Biochemist: How does this 92-residue minibinder sit on its target, the effector-associated constant component EACC1 from Actinoplanes?

Target: MSPVELRCVPGLAALPRDHSALLLAEGELRADLRAARISVRDKRVPAPDTKGWQTDLALSLSGPAGIAGVTAVFKAWLARDRRRSITVTRAEQPDGSTAVTITGDAVSDETVRLALERLLGPADEPGHEEAD

Starting design: DRAYELRIKSEDGSVMFIFFMAEDGLSDDELLAEVSRVLDRAAERMEARNNPFYKLLIVALESASRDEDGNLVITGRYANGEPVTLTVRALN

Modelled complex:
Amino acid sequence: MSPVELRCVPGLAALPRDHSALLLAEGELRADLRAARISVRDKRVPAPDTKGWQTDLALSLSGPAGIAGVTAVFKAWLARDRRRSITVTRAEQPDGSTAVTITGDAVSDETVRLALERLLGPADEPGHEEAD
Amino acid sequence: DRAYELRIKSEDGSVMFIFFMAEDGLSDDELLAEVSRVLDRAAERMEARNNPFYKLLIVALESASRDEDGNLVITGRYANGEPVTLTVRALN
């Protein structure tokens, strides 16, 4: 029932966050997520190795439809360019943070599905409570 | 080519997963070398994004062996000497 918040950081090769090509790709990702009805917010956070700020995408997922939507968007967005990457973090778990990263050259239905499974945890897997 | 899942678990319990592609038929030493390159590339990407998780990827890889499920289990060390275990699982 409770939504899961994920922090999503898109990338393009090792280009810096203010590179115009990355900003365009990030805008595309933001639009695709919103078109799939995923709650997306810009979260300004301090940049740890600089004196500035950076903006991360904060996703709020609730239920199987949200997970399916994110899966489809990530797969399609990553498939458009082998150099694209997504790093996703789920912080504030009792036993530490979980992060995943996928690049466009490793994207598939399986890798994206597994990535989301790793983020959402085995004990409270959102696709299931099929122990019954 | 073949898909792999690389898992890195830090001592504070945080876990990083990296999905990557590599050639079929790699020996254990070749796969270990590929893991080293995967770590370098991922650390570079994350550092460019100011993601502090990149530090979990700065590992000196020391040795590798296979577990009973066929995963490549890698031992390594951070610069401060703390040990770390990485696991590589083939996805198909």

Structural biologist: The binder's second strand pairs with the target's backbone from Ser97 to Thr101. Binder Phe17 and Phe19 reach a target helix, where binder Glu5 forms a salt bridge with target Arg118. The binder's first helix rests near target Ala14. All structures and binding changes here are computed, not measured.

Biochemist: Call the best binder so far the template. How does leucine in place of Phe17, with lysine in place of Arg49, affect the favourability of binding?

Structural biologist: It is predicted to fall sharply. Binder Phe17 lay against target Val100 and Arg118, and binder Arg49 hydrogen-bonded to the target's backbone. No reliable pose emerges to separate their effects.

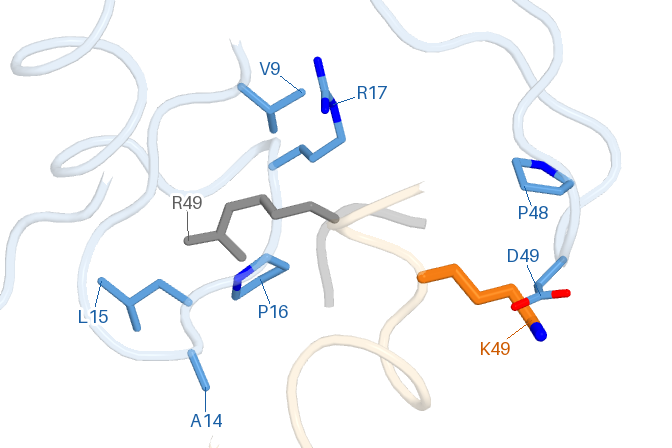
Lysine (orange) in place of Arg49 (gray), overlaid on the template's pose, with target Val9 and Leu15 in blue. In every panel, a dashed line is a polar contact in that particular model; some don't hold up in repeat predictions, and the text doesn't count them.

Biochemist: Would glutamine in place of Phe19, leucine in place of Glu44 and serine in place of Ala48 raise or lower binding?

Structural biologist: Lower it greatly, by prediction, leaving no trustworthy pose. Polar glutamine may suit target Leu114 and Ala115 poorly, though both helix edits also alter residues touching target Ala14.

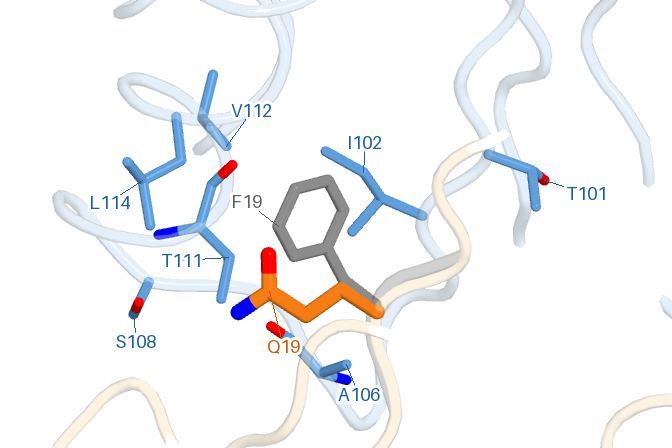
Glutamine in place of Phe19, overlaid near target Thr111 and Leu114.

Biochemist: Which way would proline in place of Met16 and methionine in place of Phe17 move binding?

Structural biologist: Steeply downward in the model, with placement uncertain. Proline lacks a backbone amide hydrogen and could distort the strand that paired with target Ala99 and Thr101.

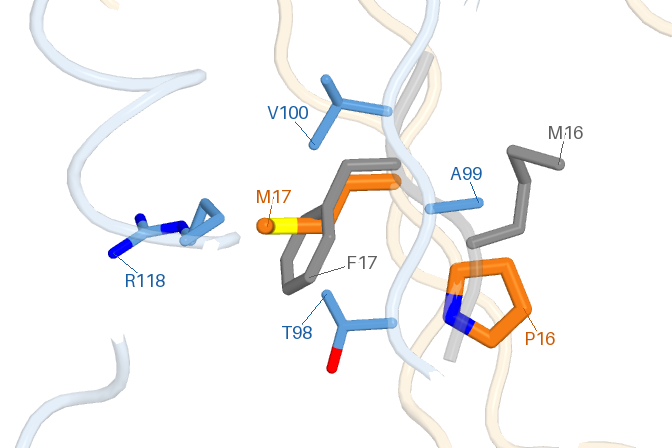
Proline in place of Met16 and methionine in place of Phe17, overlaid near target Ala99 and Val100.

Biochemist: Which binds more strongly, the template or a design with glutamine in place of Arg49 and lysine in place of Glu68?

Structural biologist: The new design is predicted stronger and becomes the template. Glutamine trades arginine's contacts for one with target Arg17, perhaps easing repulsion between positive charges. Binder Arg45 gains a hydrogen bond to target Thr101. Binder position 68 makes no lasting contact, but its contribution cannot be excluded.

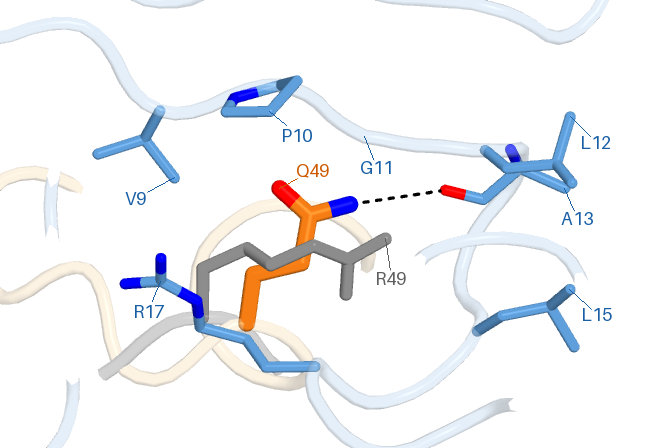
Glutamine in place of Arg49, with target Val9 and Arg17.

Biochemist: Up, down or flat for lysine in place of Phe17 and proline in place of Leu91?

Structural biologist: Far down, as computed, without a dependable pose. Lysine would bring positive charge beside target Arg118, while proline might spoil leucine's contact with target Leu114.

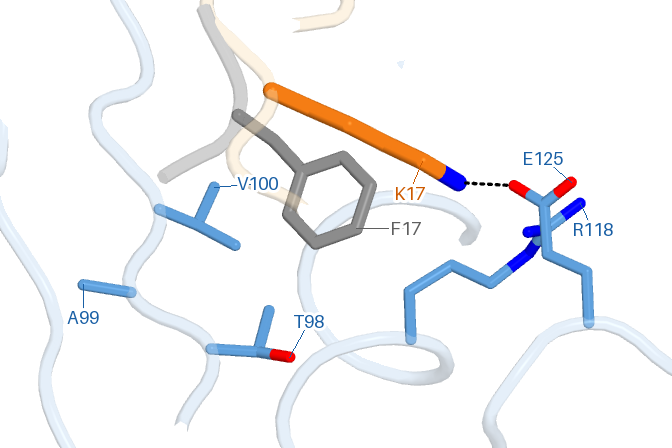
Lysine in place of Phe17, with target Val100 and Arg118.

Biochemist: How is binding affected by isoleucine in place of Val15, leucine in place of Met16 and glycine in place of Asn50?

Structural biologist: Predicted binding is essentially unaffected, so the template stays. Isoleucine keeps the backbone pairing, leucine still touches target Ala99, and glycine hydrogen-bonds to target Gln54 through its backbone.

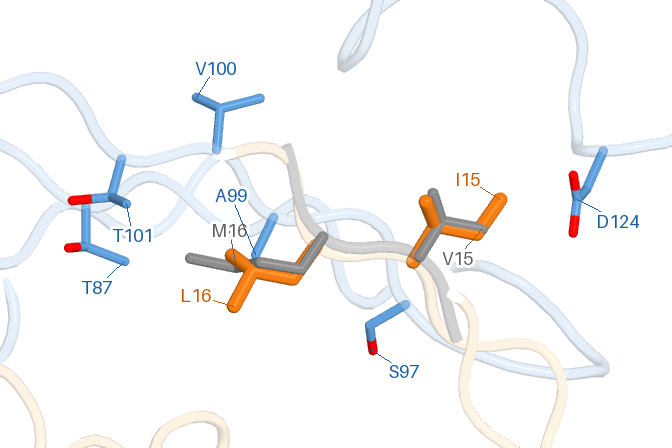
Isoleucine in place of Val15 and leucine in place of Met16, with target Ser97 and Ala99.

Biochemist: Would leucine in place of Met16, asparagine in place of Met21 and aspartate in place of Arg45 raise or lower binding?

Structural biologist: Neither is expected. Arginine's hydrogen bonds to target Ser85 and Thr101 disappear, possibly offset by new ones from aspartate to target Ala14 and asparagine to target Asp105.

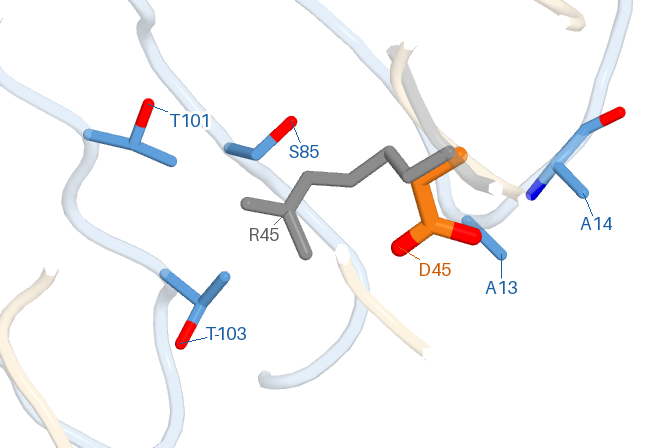
Aspartate in place of Arg45, with target Ala14, Ser85 and Thr101.

Biochemist: Where would glutamate in place of Asp12 and leucine in place of Phe19 take binding?

Structural biologist: Downward, the prediction says. Leucine gains target Val100 but loses target Leu114, suggesting the ring's reach matters. Either acid at binder position 12 only grazes the target.

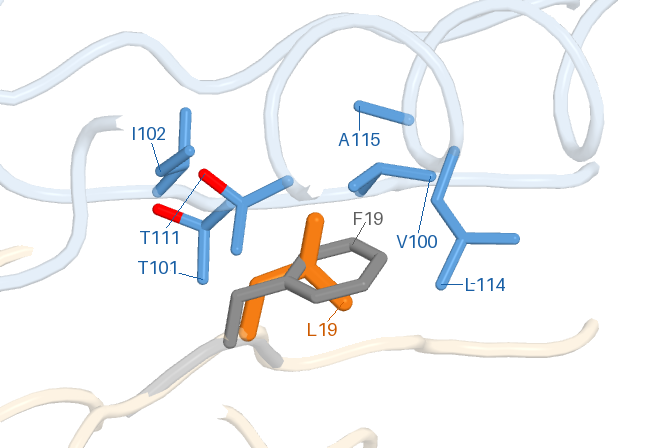
Leucine in place of Phe19, with target Val100 and Leu114.

Biochemist: How does tryptophan in place of Glu5, with arginine in place of Met21, rank against the template?

Structural biologist: The template is predicted to bind more strongly. Tryptophan forfeits the salt bridge to target Arg118, and the new arginine's contact with target Asp105 apparently cannot compensate.

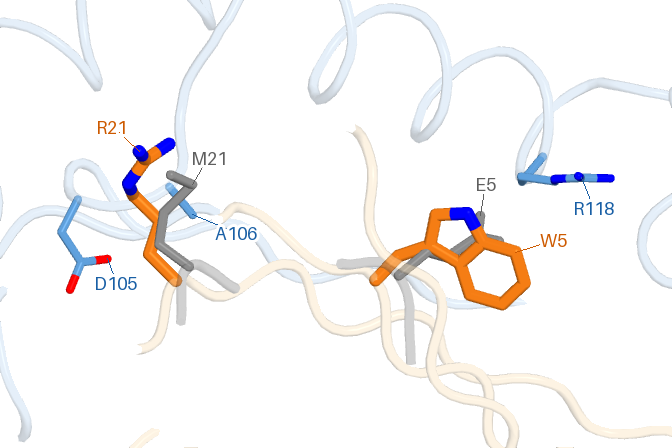
Tryptophan in place of Glu5 and arginine in place of Met21, with target Asp105 and Arg118.

Biochemist: Up, down or flat for tyrosine in place of Phe17 and glycine in place of Asn50?

Structural biologist: Flat, as modelled. Tyrosine preserves the ring's contacts with target Thr98, Val100 and Arg118. Glycine loses the hydrogen bond to target Gln54, seemingly at little cost.

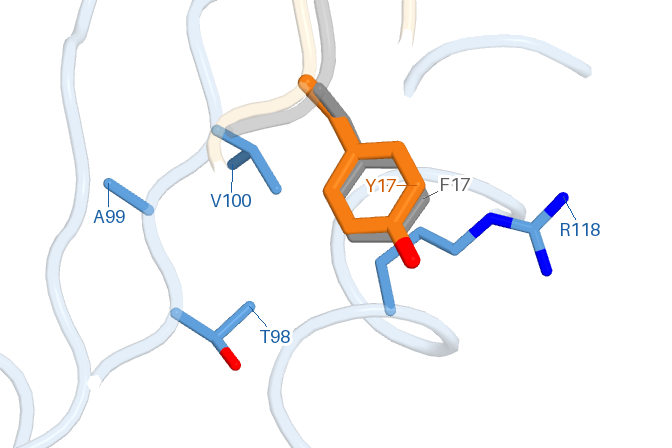
Tyrosine in place of Phe17, with target Thr98, Val100 and Arg118.

Biochemist: How favourable is binding with tyrosine in place of Glu5, tryptophan in place of Arg89 and lysine in place of Asn92?

Structural biologist: Much less so, by prediction. The pose shifts, and none of the new residues holds a target contact. Losing the salt bridge to target Arg118 and the hydrogen bond to target Glu110 may outweigh removing binder Arg89's repulsive charge.

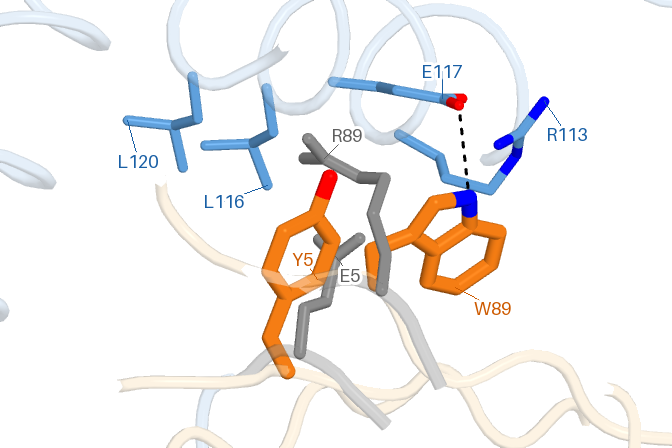
Tyrosine in place of Glu5 and tryptophan in place of Arg89, with the template overlaid on the new pose near target Arg113 and Glu117.

Biochemist: Would leucine in place of Phe17 and methionine in place of Phe19 raise or lower binding?

Structural biologist: A large drop is expected. Backbone pairing survives, but the rings' contacts with target Thr98 and Leu114 go, suggesting that pairing alone is insufficient.

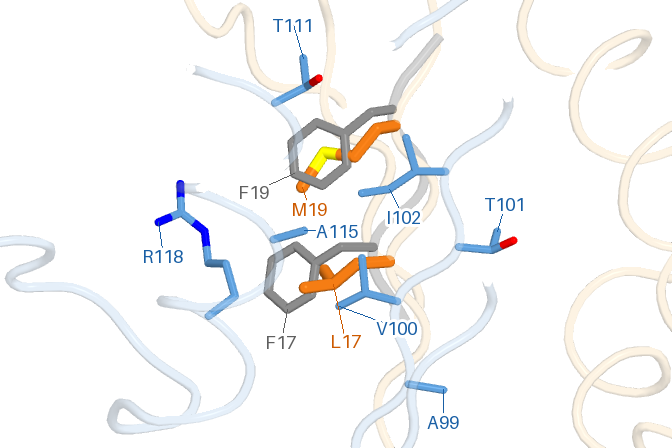
Leucine in place of Phe17 and methionine in place of Phe19, with target Val100 and Ile102.

Biochemist: Which way does binding move with proline in place of Glu5, tyrosine in place of Phe17 and threonine in place of Glu44?

Structural biologist: Downward, as computed. Tyrosine adds a hydrogen bond to target Asp124, but threonine only brushes target Ala14, and proline removes the salt bridge, my likeliest suspect.

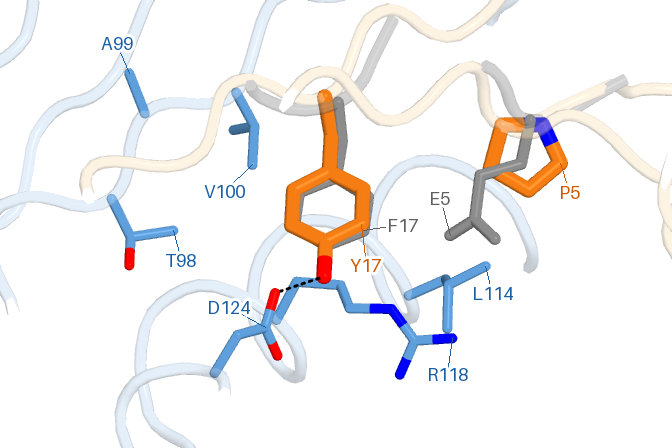
Proline in place of Glu5 and tyrosine in place of Phe17, with target Arg118 and Asp124.

Biochemist: Rank threonine in place of Ile18, plus tryptophan in place of Arg89, against the template.

Structural biologist: The template is predicted far stronger. Isoleucine touched target Thr101, and arginine sat near target Arg118. With no credible new pose, the contacts leave this large loss unexplained.

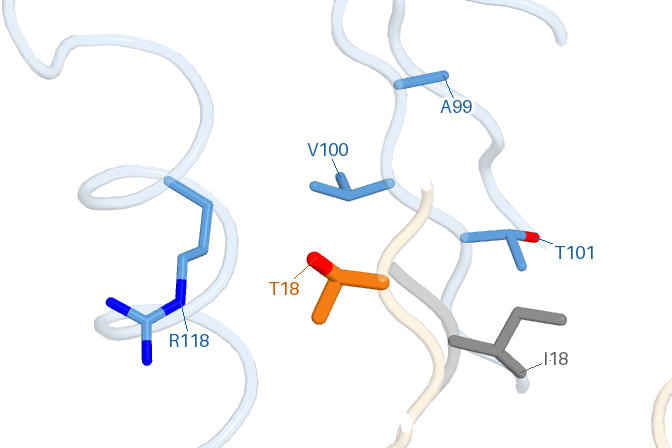
Threonine in place of Ile18, overlaid near target Thr101.

Biochemist: Up, down or flat for asparagine in place of Ser14, tyrosine in place of Phe19 and glutamate in place of Ala48?

Structural biologist: Flat, by prediction. Asparagine keeps the hydrogen bond to target Ser97, glutamate still meets target Ala14, and tyrosine spans target Thr111, Leu114 and Ala115, so either ring seems to serve.

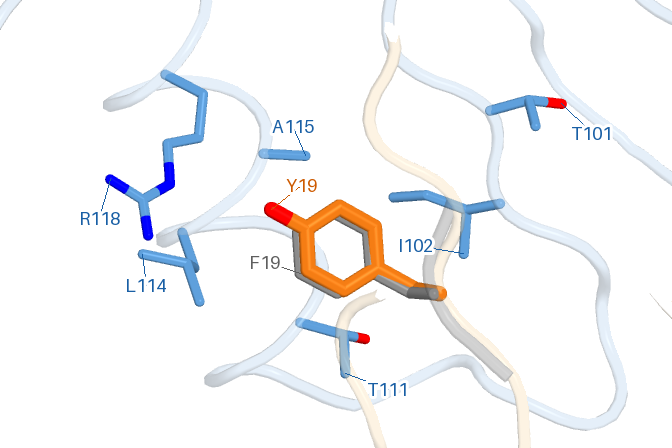
Tyrosine in place of Phe19, with target Thr111, Leu114 and Ala115.

Biochemist: How do threonine in place of Val15 and isoleucine in place of Phe17 affect binding?

Structural biologist: Modelled binding is about the same. Both keep their backbone hydrogen bonds, and isoleucine still meets target Val100 and Arg118. A ring here, and its contact with target Thr98, appear dispensable.

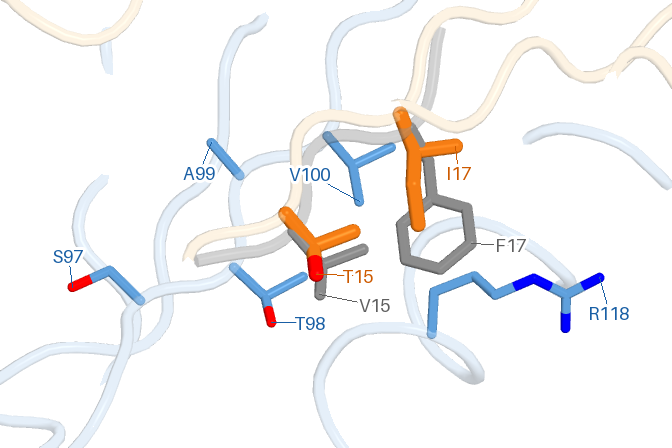
Threonine in place of Val15 and isoleucine in place of Phe17, with target Ser97 and Val100.

Biochemist: Would leucine in place of Ile18, aspartate in place of Arg45 and asparagine in place of Asp67 raise or lower binding?

Structural biologist: Raise it, by prediction, making this the template. Leucine only skims target Thr101, which binder Met46 now touches. Aspartate rests against target Ala13 and Ala14, while binder position 67 still lacks a stable contact. Binder Gln49 and Asn51 gain hydrogen bonds to target Arg17 and Thr87, although binder Phe19 loses its backbone pairing. Aspartate appeared earlier without a gain, so it cannot take sole credit.

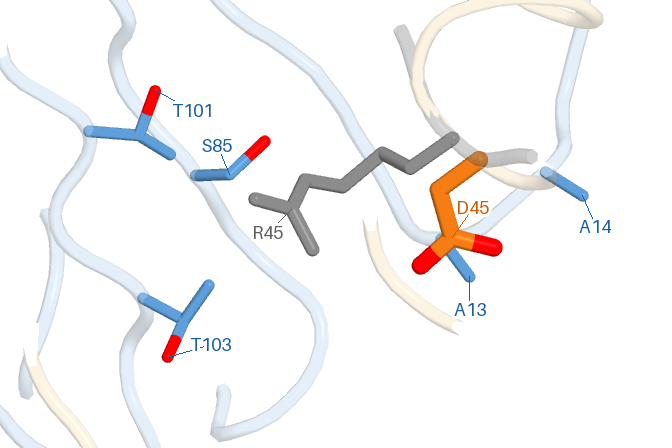
Aspartate in place of Arg45, with target Ala13, Ala14 and Thr101.

Biochemist: In what direction would lysine in place of Glu5 and leucine in place of Phe53 move binding?

Structural biologist: Sharply downward in the model, with no convincing pose. Lysine could repel target Arg118, and leucine may not replace the ring against target Thr89 and Ala99.

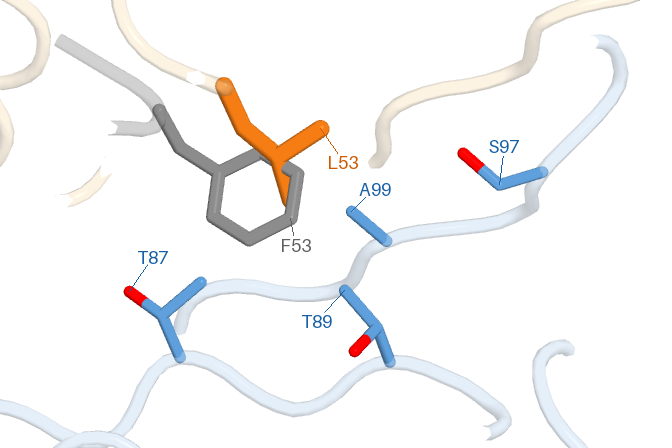
Leucine in place of Phe53, with target Thr89 and Ala99.

Biochemist: How do lysine in place of Arg7, isoleucine in place of Val15 and leucine in place of Met16 rank against the template?

Structural biologist: The designs are predicted equivalent. Binder position 7 has no persistent contact either way, isoleucine preserves the backbone pairing, and leucine adds target Val100 without evident benefit.

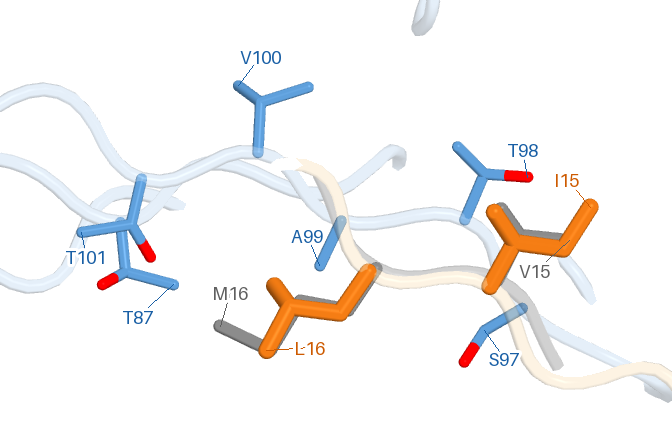
Isoleucine in place of Val15 and leucine in place of Met16, with target Ala99 and Val100.

Biochemist: Which design comes out best?

Structural biologist: The current template, predicted to bind better than the start. It carries leucine in place of Ile18, aspartate in place of Arg45, glutamine in place of Arg49, asparagine in place of Asp67 and lysine in place of Glu68.

Final design: DRAYELRIKSEDGSVMFLFFMAEDGLSDDELLAEVSRVLDRAAEDMEAQNNPFYKLLIVALESASRNKDGNLVITGRYANGEPVTLTVRALN

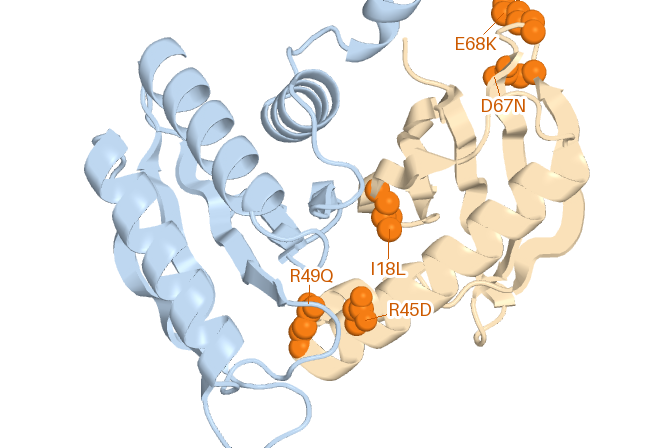
The final complex, with the target pale blue, the binder pale orange and side chains that differ from the start as orange spheres.

Biochemist: What does this target want from a binder?

Structural biologist: Every design combines edits, so individual preferences are inferences. The predictions favour a binder strand pairing through positions 15 and 17 with target Ser97 to Thr101. On the binder, they favour phenylalanine, tyrosine or isoleucine at 17, an aromatic ring at 19, and glutamate at 5 facing target Arg118. Binder positions 15 and 16 tolerate conservative edits, and the gains accompany glutamine at 49 and aspartate at 45, beside the target's Ala13 to Arg17 loop.

They disfavour losing the salt bridge, proline in the pairing strand, lysine at binder position 17, nonaromatic side chains at 19 and, less explicably, tryptophan at 89.